The starting design is a 69-residue helical minibinder that lays its third helix against a tetratricopeptide repeat protein from Sneathiella. Every structure and binding change described here is computed by a model, and none is measured.

Target sequence: MKYFVYLFLLMMPFGLLGNAQANDFHEGVRILDSGDSIGALTYFKRCAGDGETRCQVAYASFLERGEGVAQDYSKALELYQKAAESGDATAQLNLGAFFENGYGVEADLKEAVIWYSLAARQGRDWALARKDMLITQLGSEDLLFIDKRLADYK

Starting binder sequence: MSLEELYKKFKKFIEENPEIKEKILKLMKEEGIEIDEESDELPEDKETRHALAVFLYERFLPELRFIKK

The two are predicted to dock like this:
């Protein structure tokens, strides 16, 4: 966190001619800290549209909770999916929960275990605990499917 | 959810889980986030408040679904 903030500050003097806006996520958090959740939502939606992964996760969180925007599990799932495939551990955790509970998608414990496992590889202890619980409910065929899918991610 | 609400939920969580409280607070302090354990008020220091906000929104908020069962 502190390292990331320093990197952002060091890059600000590079005022580039193109679209050199980096780390818009931190600016969205500053807007939230000011108490302006609607402004933060608008900001996160914009930077999510620009492809910023952490903004996609933040915007998905607003959609999931229905804060300042109509609740939309399907759109939140889409954003979490994109961010999770980019390796974002928070997105992988949330995507696992969406498949476990059937939010915006038909519940699928195999998919839930896959995404929780990827998040657990990145140190998300809750994802590890959840994965281990769900595995006890699955048969050998499902476990083989999961193993094959996880092998594709290394 | 407002930052103030989220912070109060976090404070309640660590008080209800004393076995991990010290570890969490130590890790936060190493990241520059030192909080007043006796106060539910957000830190006044801007750098500390920002780091805390990032931690709460990015790490703690997603895990709330697991805390409540």
């Amino acid at each position: 966190m502190k390292y990331f903030v320093y990197l952002f500050l060091l890059m600000m003097p590079f005022g580039l001619l193109g679209n050199a806006q980096a780390n818009d996520f931190h600016e969205g958090v500053r807007i939230l800290d000011s108490g302006d959740s609607i402004g933060a939502l608008t900001y996160f939606k914009r930077c999510a549209g620009d492809g910023e992964t952490r903004c996609q996760v933040a915007y998905a969180s607003f959609l999931e909770r229905g804060e300042g925007v109509a609740q939309d599990y399907s759109k939140a799932l889409e954003l979490y999916q994109k961010a999770a495939e980019s390796g974002d551990a928070t997105a992988q955790l949330n995507l696992g929960a969406f498949f476990e509970n059937g939010y915006g998608v038909e519940a699928d414990l195999k998919e839930a275990v896959i995404w929780y496992s990827l998040a657990a590889r990145q140190g998300r202890d809750w994802a590890l605990a959840r994965k281990d619980m769900l595995i006890t409910q699955l048969g050998s065929e499902d476990l083989l499917f999961i193993d094959k899918r996880l092998a594709d991610y290394k | 959810m407002s930052l103030e609400e989220l912070y109060k939920k976090f404070k309640k969580f660590i008080e209800e889980n004393p076995e991990i409280k010290e570890k969490i607070l130590k890790l936060m302090k190493e990241e520059g986030i030192e909080i007043d354990e006796e106060s539910d008020e957000l830190p006044e220091d801007k750098e500390t408040r920002h780091a805390l906000a990032v931690f709460l929104y990015e790490r703690f908020l997603p895990e709330l679904r697991f805390i409540k069962k």

The early part of that helix meets the target's His26, Val29, Leu32 and Asp33, its middle reaches the target's Phe25, Arg54 and Thr90, and its far end lies near the target's Trp126. Each step mutates the running best, initially this design.

The binder's Leu61, in the third helix, rests against the target's Arg65. Is Leu61 to Tyr likely to improve, impair or maintain binding? It likely impairs it. The model cannot place the variant with confidence, perhaps because the ring is too bulky here.

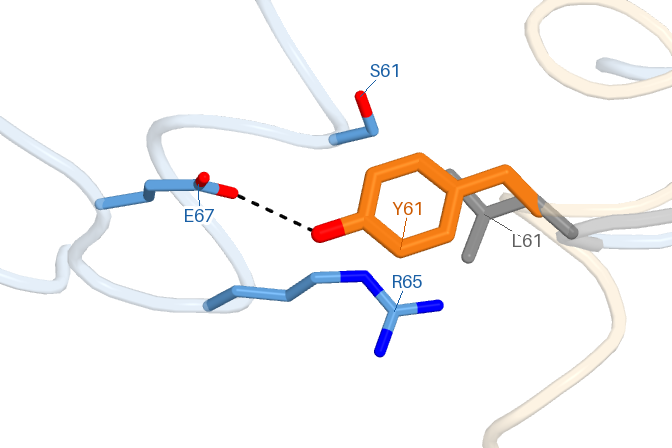
Leu61 to Tyr near the target's Ser61, Arg65 and Glu67, with the old side chain gray, the new one orange and target residues blue. Dashes in these pictures mark polar contacts in a single prediction; the text counts only contacts that most of the models share.

The binder's Glu63, further along, both hydrogen-bonds to and lies against the target's Trp126. Is Glu63 to Ile bad news for binding? No, predicted binding rises sharply, and this becomes the running best. Isoleucine keeps the packing without the hydrogen bond. The binder shifts, its Pro62 leaving the target's Thr90 and its Phe66 leaving the target's Leu93. A nonpolar side chain probably suits the tryptophan ring better than a charge that is costly to strip of water.

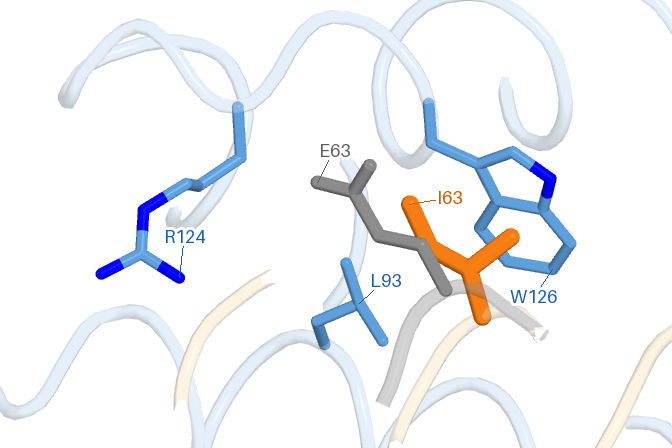
Glu63 to Ile with the target's Leu93, Arg124 and Trp126.

The binder's Glu58 touches the target's Phe25, forms a salt bridge with Arg54 and a backbone hydrogen bond with Thr90, and sits near the like-charged Asp88. The binder's Phe66 contacts the target's Asn94, Ala97, Phe98 and Trp126. With Glu58 to Gln and Phe66 to His together, is binding stronger or weaker? Much weaker, the model predicts, and no reliable pose emerges. Losing the charge or making the ring more polar could each be responsible.

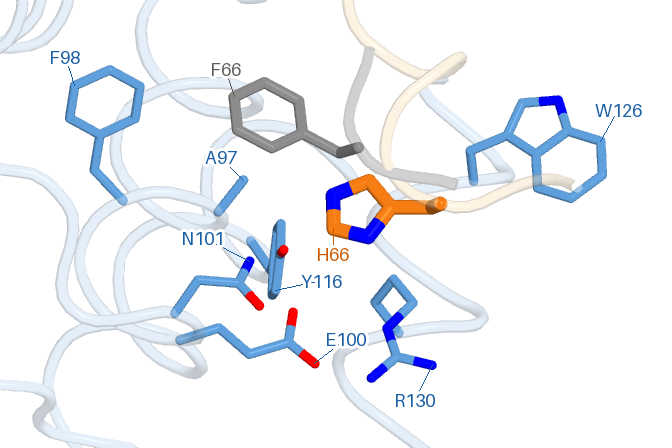
Phe66 to His among the target's Ala97, Phe98, Tyr116, Trp126 and Arg130.

The binder's Arg59, mid-helix, leans on the target's Arg124 despite their shared positive charge. Would adopting Arg59 to Asn improve the design? No, it is a large predicted setback. The binder moves, so that Asn59 only grazes the target's Met11 and Gly15, while the binder's Glu31 and Phe55 meet the target's Leu16. Arginines can stack on one another, and that packing may outweigh the repulsion.

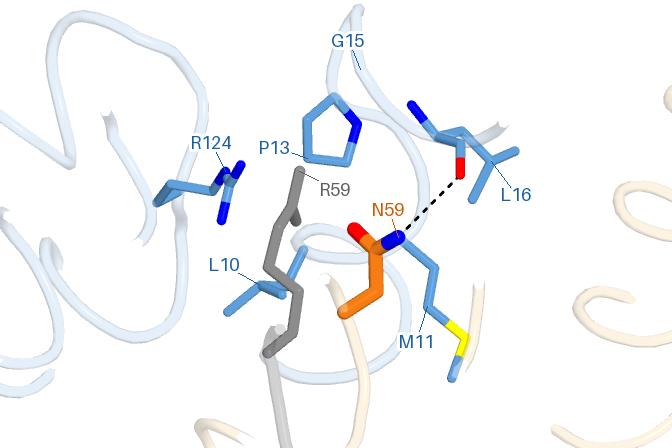
Arg59 to Asn with the target's Met11, Gly15, Leu16 and Arg124.

In the running best, which carries Ile63, the binder's Leu61 only brushes the target's Ser61 and Arg65. Does Leu61 to Tyr bind more tightly in this setting? No, less tightly, by prediction. The tyrosine packs and hydrogen-bonds with the target's Arg65, and the binder's Phe66 gains the target's Tyr116. These added contacts do not explain the decline.

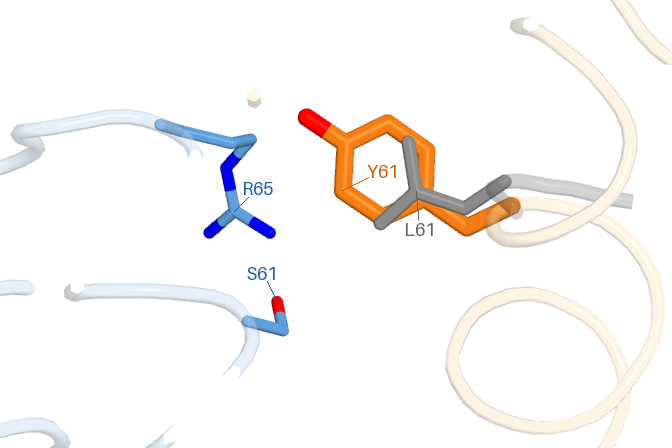
Leu61 to Tyr beside the target's Ser61 and Arg65.

Earlier in the third helix, the binder's Ala53 grazes the target's Val29, and its Tyr57 rests on the target's Leu32. Are Ala53 to Asn and Tyr57 to Arg together likely to improve, impair or maintain binding? They likely improve it, and both are carried forward. Asn53 now packs against Val29, while Arg57 keeps the Leu32 contact. The binder's Glu58 adds a backbone hydrogen bond with the target's Arg124, and its Leu61 settles against the target's Arg65. The helix may sit more snugly, but neither mutation can take sole credit.

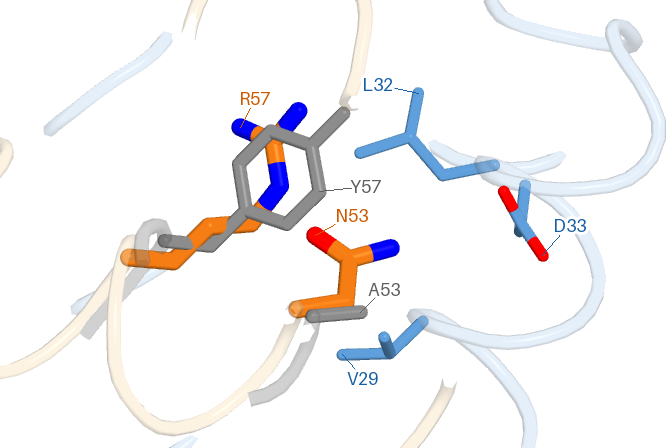
Tyr57 to Arg and Ala53 to Asn with the target's Val29, Leu32 and Asp33.

The binder's Leu61 now has both packing and a backbone hydrogen bond with the target's Arg65. Is Leu61 to Tyr bad news here? Yes, predicted binding suffers. The packing stays but the hydrogen bond goes, and the binder's Pro62 picks up the target's Leu93. Tyrosine has fared worse in three backgrounds with differing contacts, suggesting a poor fit for the large ring.

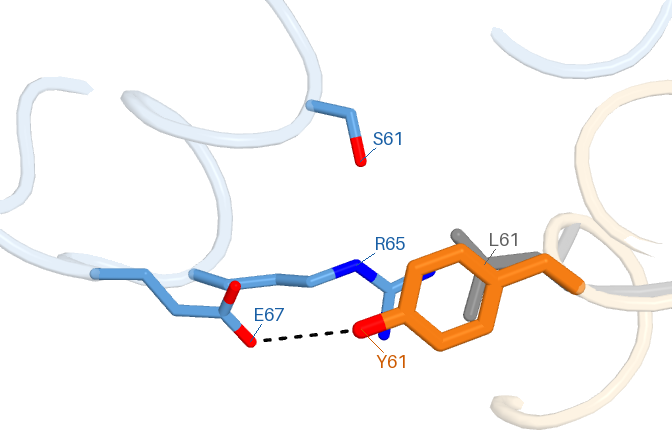
Leu61 to Tyr with the target's Ser61, Arg65 and Glu67.

The binder's Leu27, in the second helix, has no lasting contact with the target. Does Leu27 to Gln make binding stronger or weaker? Neither, as the two are predicted to be about equal, so leucine stays. Glutamine also makes no steady contact, which probably explains the tolerance.

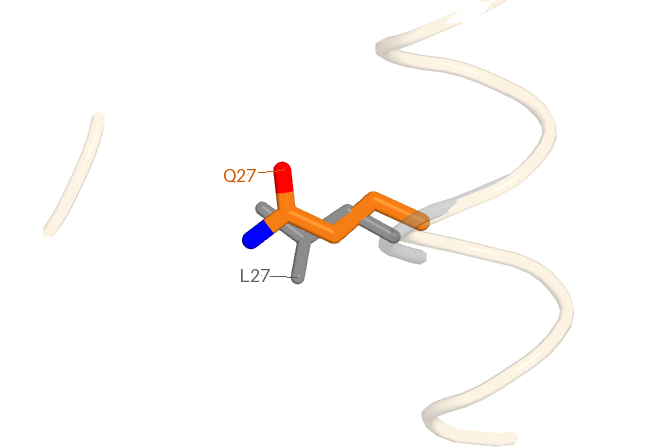
Leu27 to Gln, with no target residue close enough to draw.

The binder's Lys23, also in the second helix, forms a salt bridge with the target's Asp125. Would adopting Lys23 to Arg improve the design? No, the model calls it a lateral change, and lysine stays. Arginine keeps the bridge, and the binder's Pro62 gains the target's Leu93. Either positive side chain seems to serve.

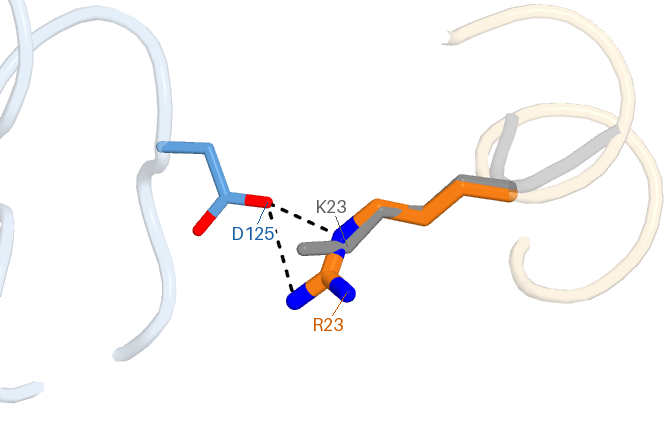
Lys23 to Arg opposite the target's Asp125.

The binder's His50, early in the third helix, hydrogen-bonds to the target's His26 and nestles among His26, Val29 and Arg30. Does the His50 to Trp variant bind more tightly? No, it is predicted to bind far less tightly, and its placement is uncertain. The larger ring probably crowds this spot and cannot reproduce histidine's hydrogen bond.

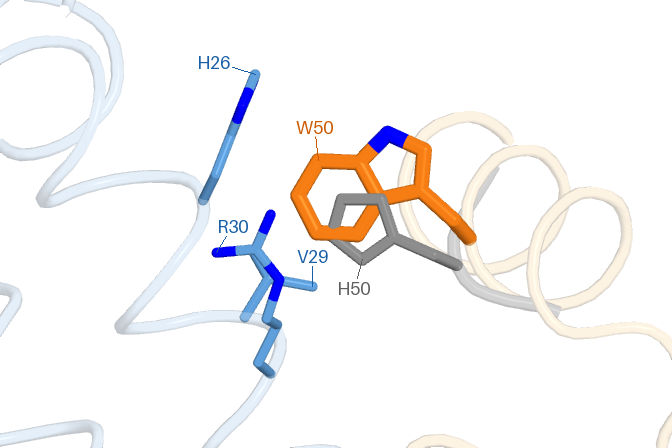
His50 to Trp against the target's His26, Val29 and Arg30.

The binder's Pro62, within the third helix, lightly touches the target's Thr90, Leu93 and Asn94. Is Pro62 to Ala likely to improve, impair or maintain binding? It likely impairs it severely, leaving no dependable pose. Such light contacts hardly account for that. Proline tends to bend a helix, so it may aim the following residues at the target.

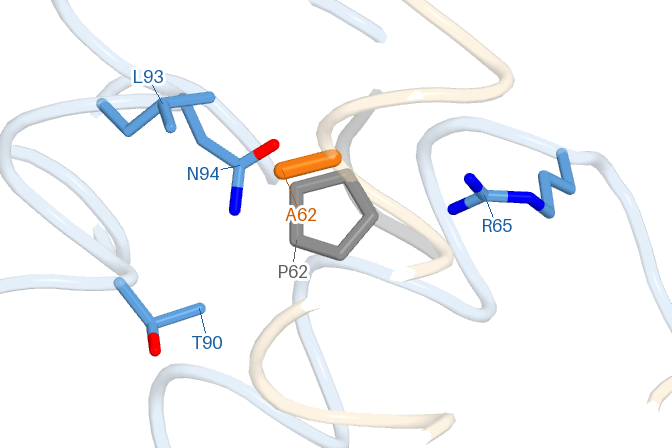
Pro62 to Ala, laid onto the earlier design's pose, with the target's Arg65, Thr90, Leu93 and Asn94.

The binder's Met1, in the opening loop, makes a backbone hydrogen bond with the target's Glu67, and its Phe66 lies against the target's Trp126 and Arg130. Are Met1 to Phe and Phe66 to Trp together bad news? Yes, predicted binding falls steeply, and the model finds no convincing arrangement. Tryptophan may overfill the site, though the Met1 mutation could be responsible instead.

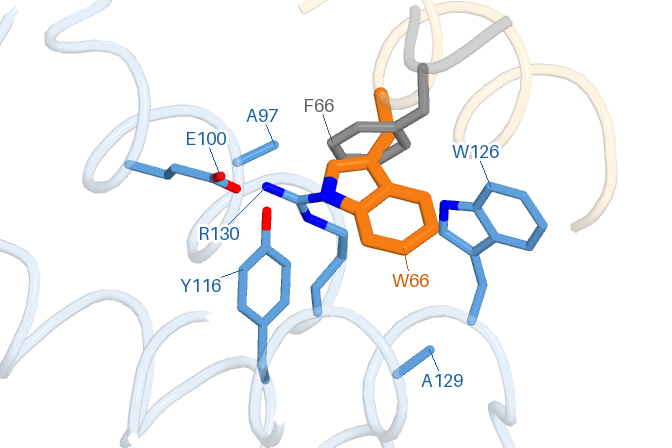
Phe66 to Trp, laid onto the earlier design's pose, near the target's Ala97, Tyr116, Trp126 and Arg130.

The binder's Ile63 sits against the target's Trp126. With Ile63 to Glu, which restores the starting residue, is binding stronger or weaker? It is predicted to be much weaker. Glutamate still touches the ring, this time without a hydrogen bond. The binder's Arg57 also approaches the like-charged target Arg65, and its Pro62 meets the target's Leu93. The reversal supports the inference that Trp126 prefers a nonpolar partner.

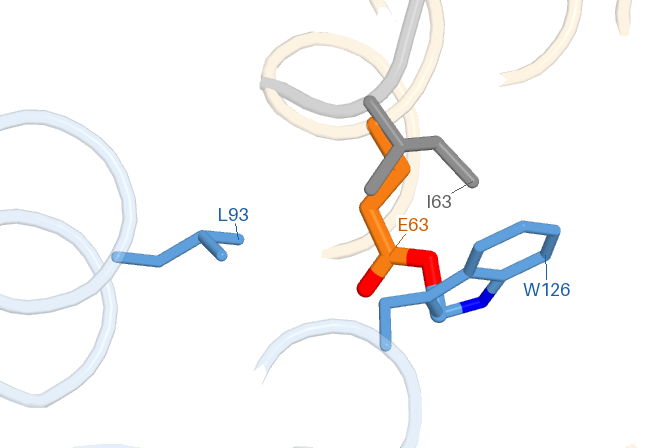
Ile63 to Glu with the target's Leu93 and Trp126.

The binder's Arg57 lies along the target's Leu32. Would adopting Arg57 to Lys improve the design? No, the model predicts a major setback and cannot settle on a pose. Positive charge alone is evidently not enough. Tyrosine and arginine both end in broad, flat groups, which may cover Leu32 better than lysine does.

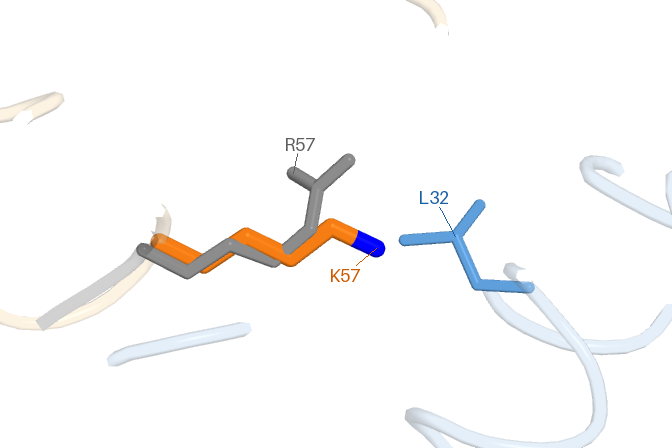
Arg57 to Lys, laid onto the earlier design's pose, beside the target's Leu32.

The binder's Glu58 touches the target's Phe25, pairs with Arg54, and has backbone hydrogen bonds with Thr90 and Arg124. Does the Glu58 to Phe variant bind more tightly? No, far less tightly in the model. The ring contacts the target's Phe25, Val57 and Ala58 and keeps the Thr90 bond, but the links to Arg54 and Arg124 vanish. Elsewhere, the binder's Asn53 bonds to the target's Asp33, and its Arg57 nears the target's Arg65. Extra nonpolar packing apparently cannot replace the salt bridge.

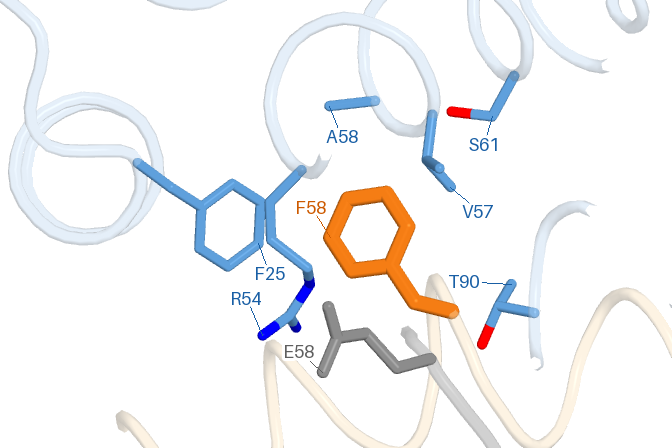
Glu58 to Phe among the target's Phe25, Arg54, Val57, Ala58 and Thr90.

The binder's Lys23 pairs with the target's Asp125, and its Phe66 rests on the target's Trp126 and Arg130. Are Lys23 to His and Phe66 to Met together likely to improve, impair or maintain binding? They likely impair it greatly, with no trustworthy pose. Histidine is mostly uncharged and methionine lacks a ring, so either mutation could be the cause.

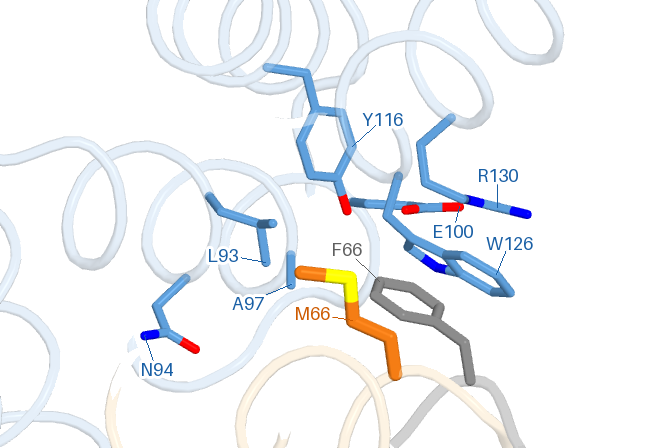
Phe66 to Met, laid onto the earlier design's pose, near the target's Leu93, Ala97, Trp126 and Arg130.

The binder's Asn53 packs against the target's Val29. Is Asn53 to Ser bad news? No, predicted binding rises, and this becomes the running best. Serine trades that packing for a hydrogen bond with the target's Asp33, which also gains a salt bridge from the binder's Arg57 and packing from its Leu3. The small hydroxyl side chain probably leaves room for these neighbors to close in.

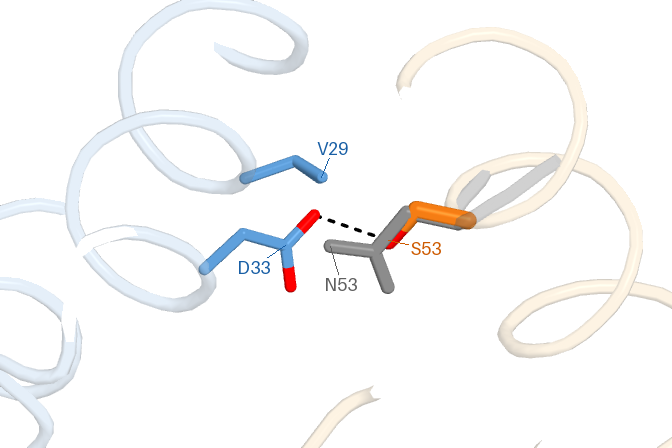
Asn53 to Ser with the target's Val29 and Asp33.

The binder's Glu58 still reaches the target's Phe25, Arg54, Thr90 and Arg124. Does Glu58 to Asp make binding stronger or weaker? Weaker, according to the model. Aspartate adds a hydrogen bond with Thr90 and a salt bridge with Arg124, but loses Phe25 and Arg54. The binder's Val54 also leaves the target's Phe25, and its Phe66 leaves the target's Ala97. Reach seems to matter here as well as charge.

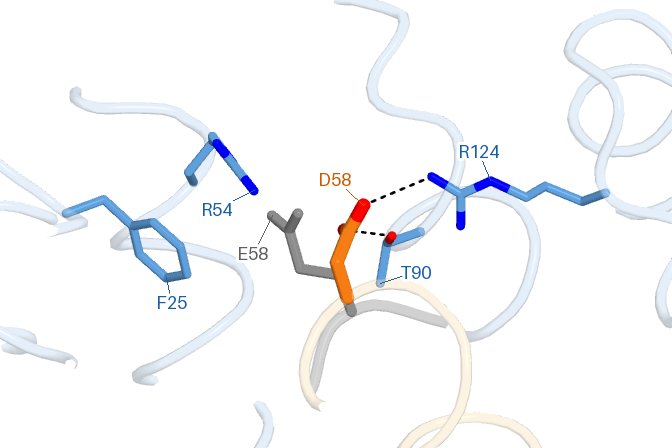
Glu58 to Asp with the target's Phe25, Arg54, Thr90 and Arg124.

The best design overall carries Ala53 to Ser, Tyr57 to Arg and Glu63 to Ile. It is predicted to bind far better than the start, with a confidently modelled interface.

Final binder sequence: MSLEELYKKFKKFIEENPEIKEKILKLMKEEGIEIDEESDELPEDKETRHALSVFLRERFLPILRFIKK

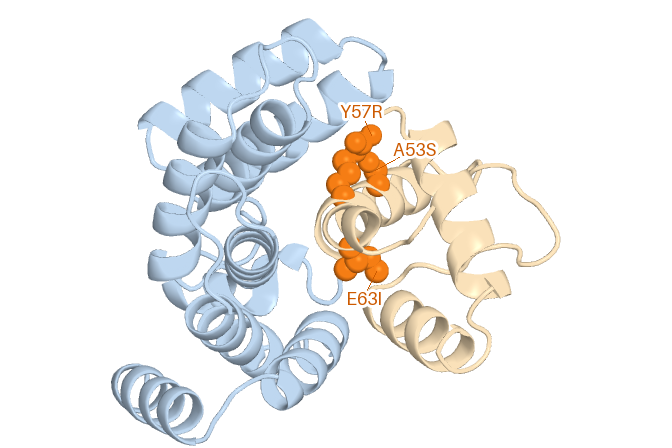
The whole final complex, with the target pale blue, the binder pale orange and side chains that differ from the start as orange spheres.

The predictions favor a binder whose third helix carries most of the interface. At one end, they favor histidine at binder position 50 against the target's His26, a small hydrogen-bonding residue at 53 for the target's Asp33, and arginine at 57 to cover the target's Leu32 while pairing with Asp33. In the middle, they favor glutamate at 58, long enough to reach the target's Arg54, followed by arginine at 59, leucine at 61 and proline at 62. At the far end, the target's Trp126 is best met by nonpolar isoleucine at 63. Phenylalanine at 66 is worth keeping, although it was only ever changed alongside another residue. On the second helix, lysine or arginine at 23 suits the target's Asp125, and position 27 tolerates glutamine.

The predictions argue against larger rings at binder positions 50 and 61, lysine at 57, a shorter or uncharged side chain at 58, asparagine at 59, alanine at 62, and a negative charge at 63 against the target's Trp126.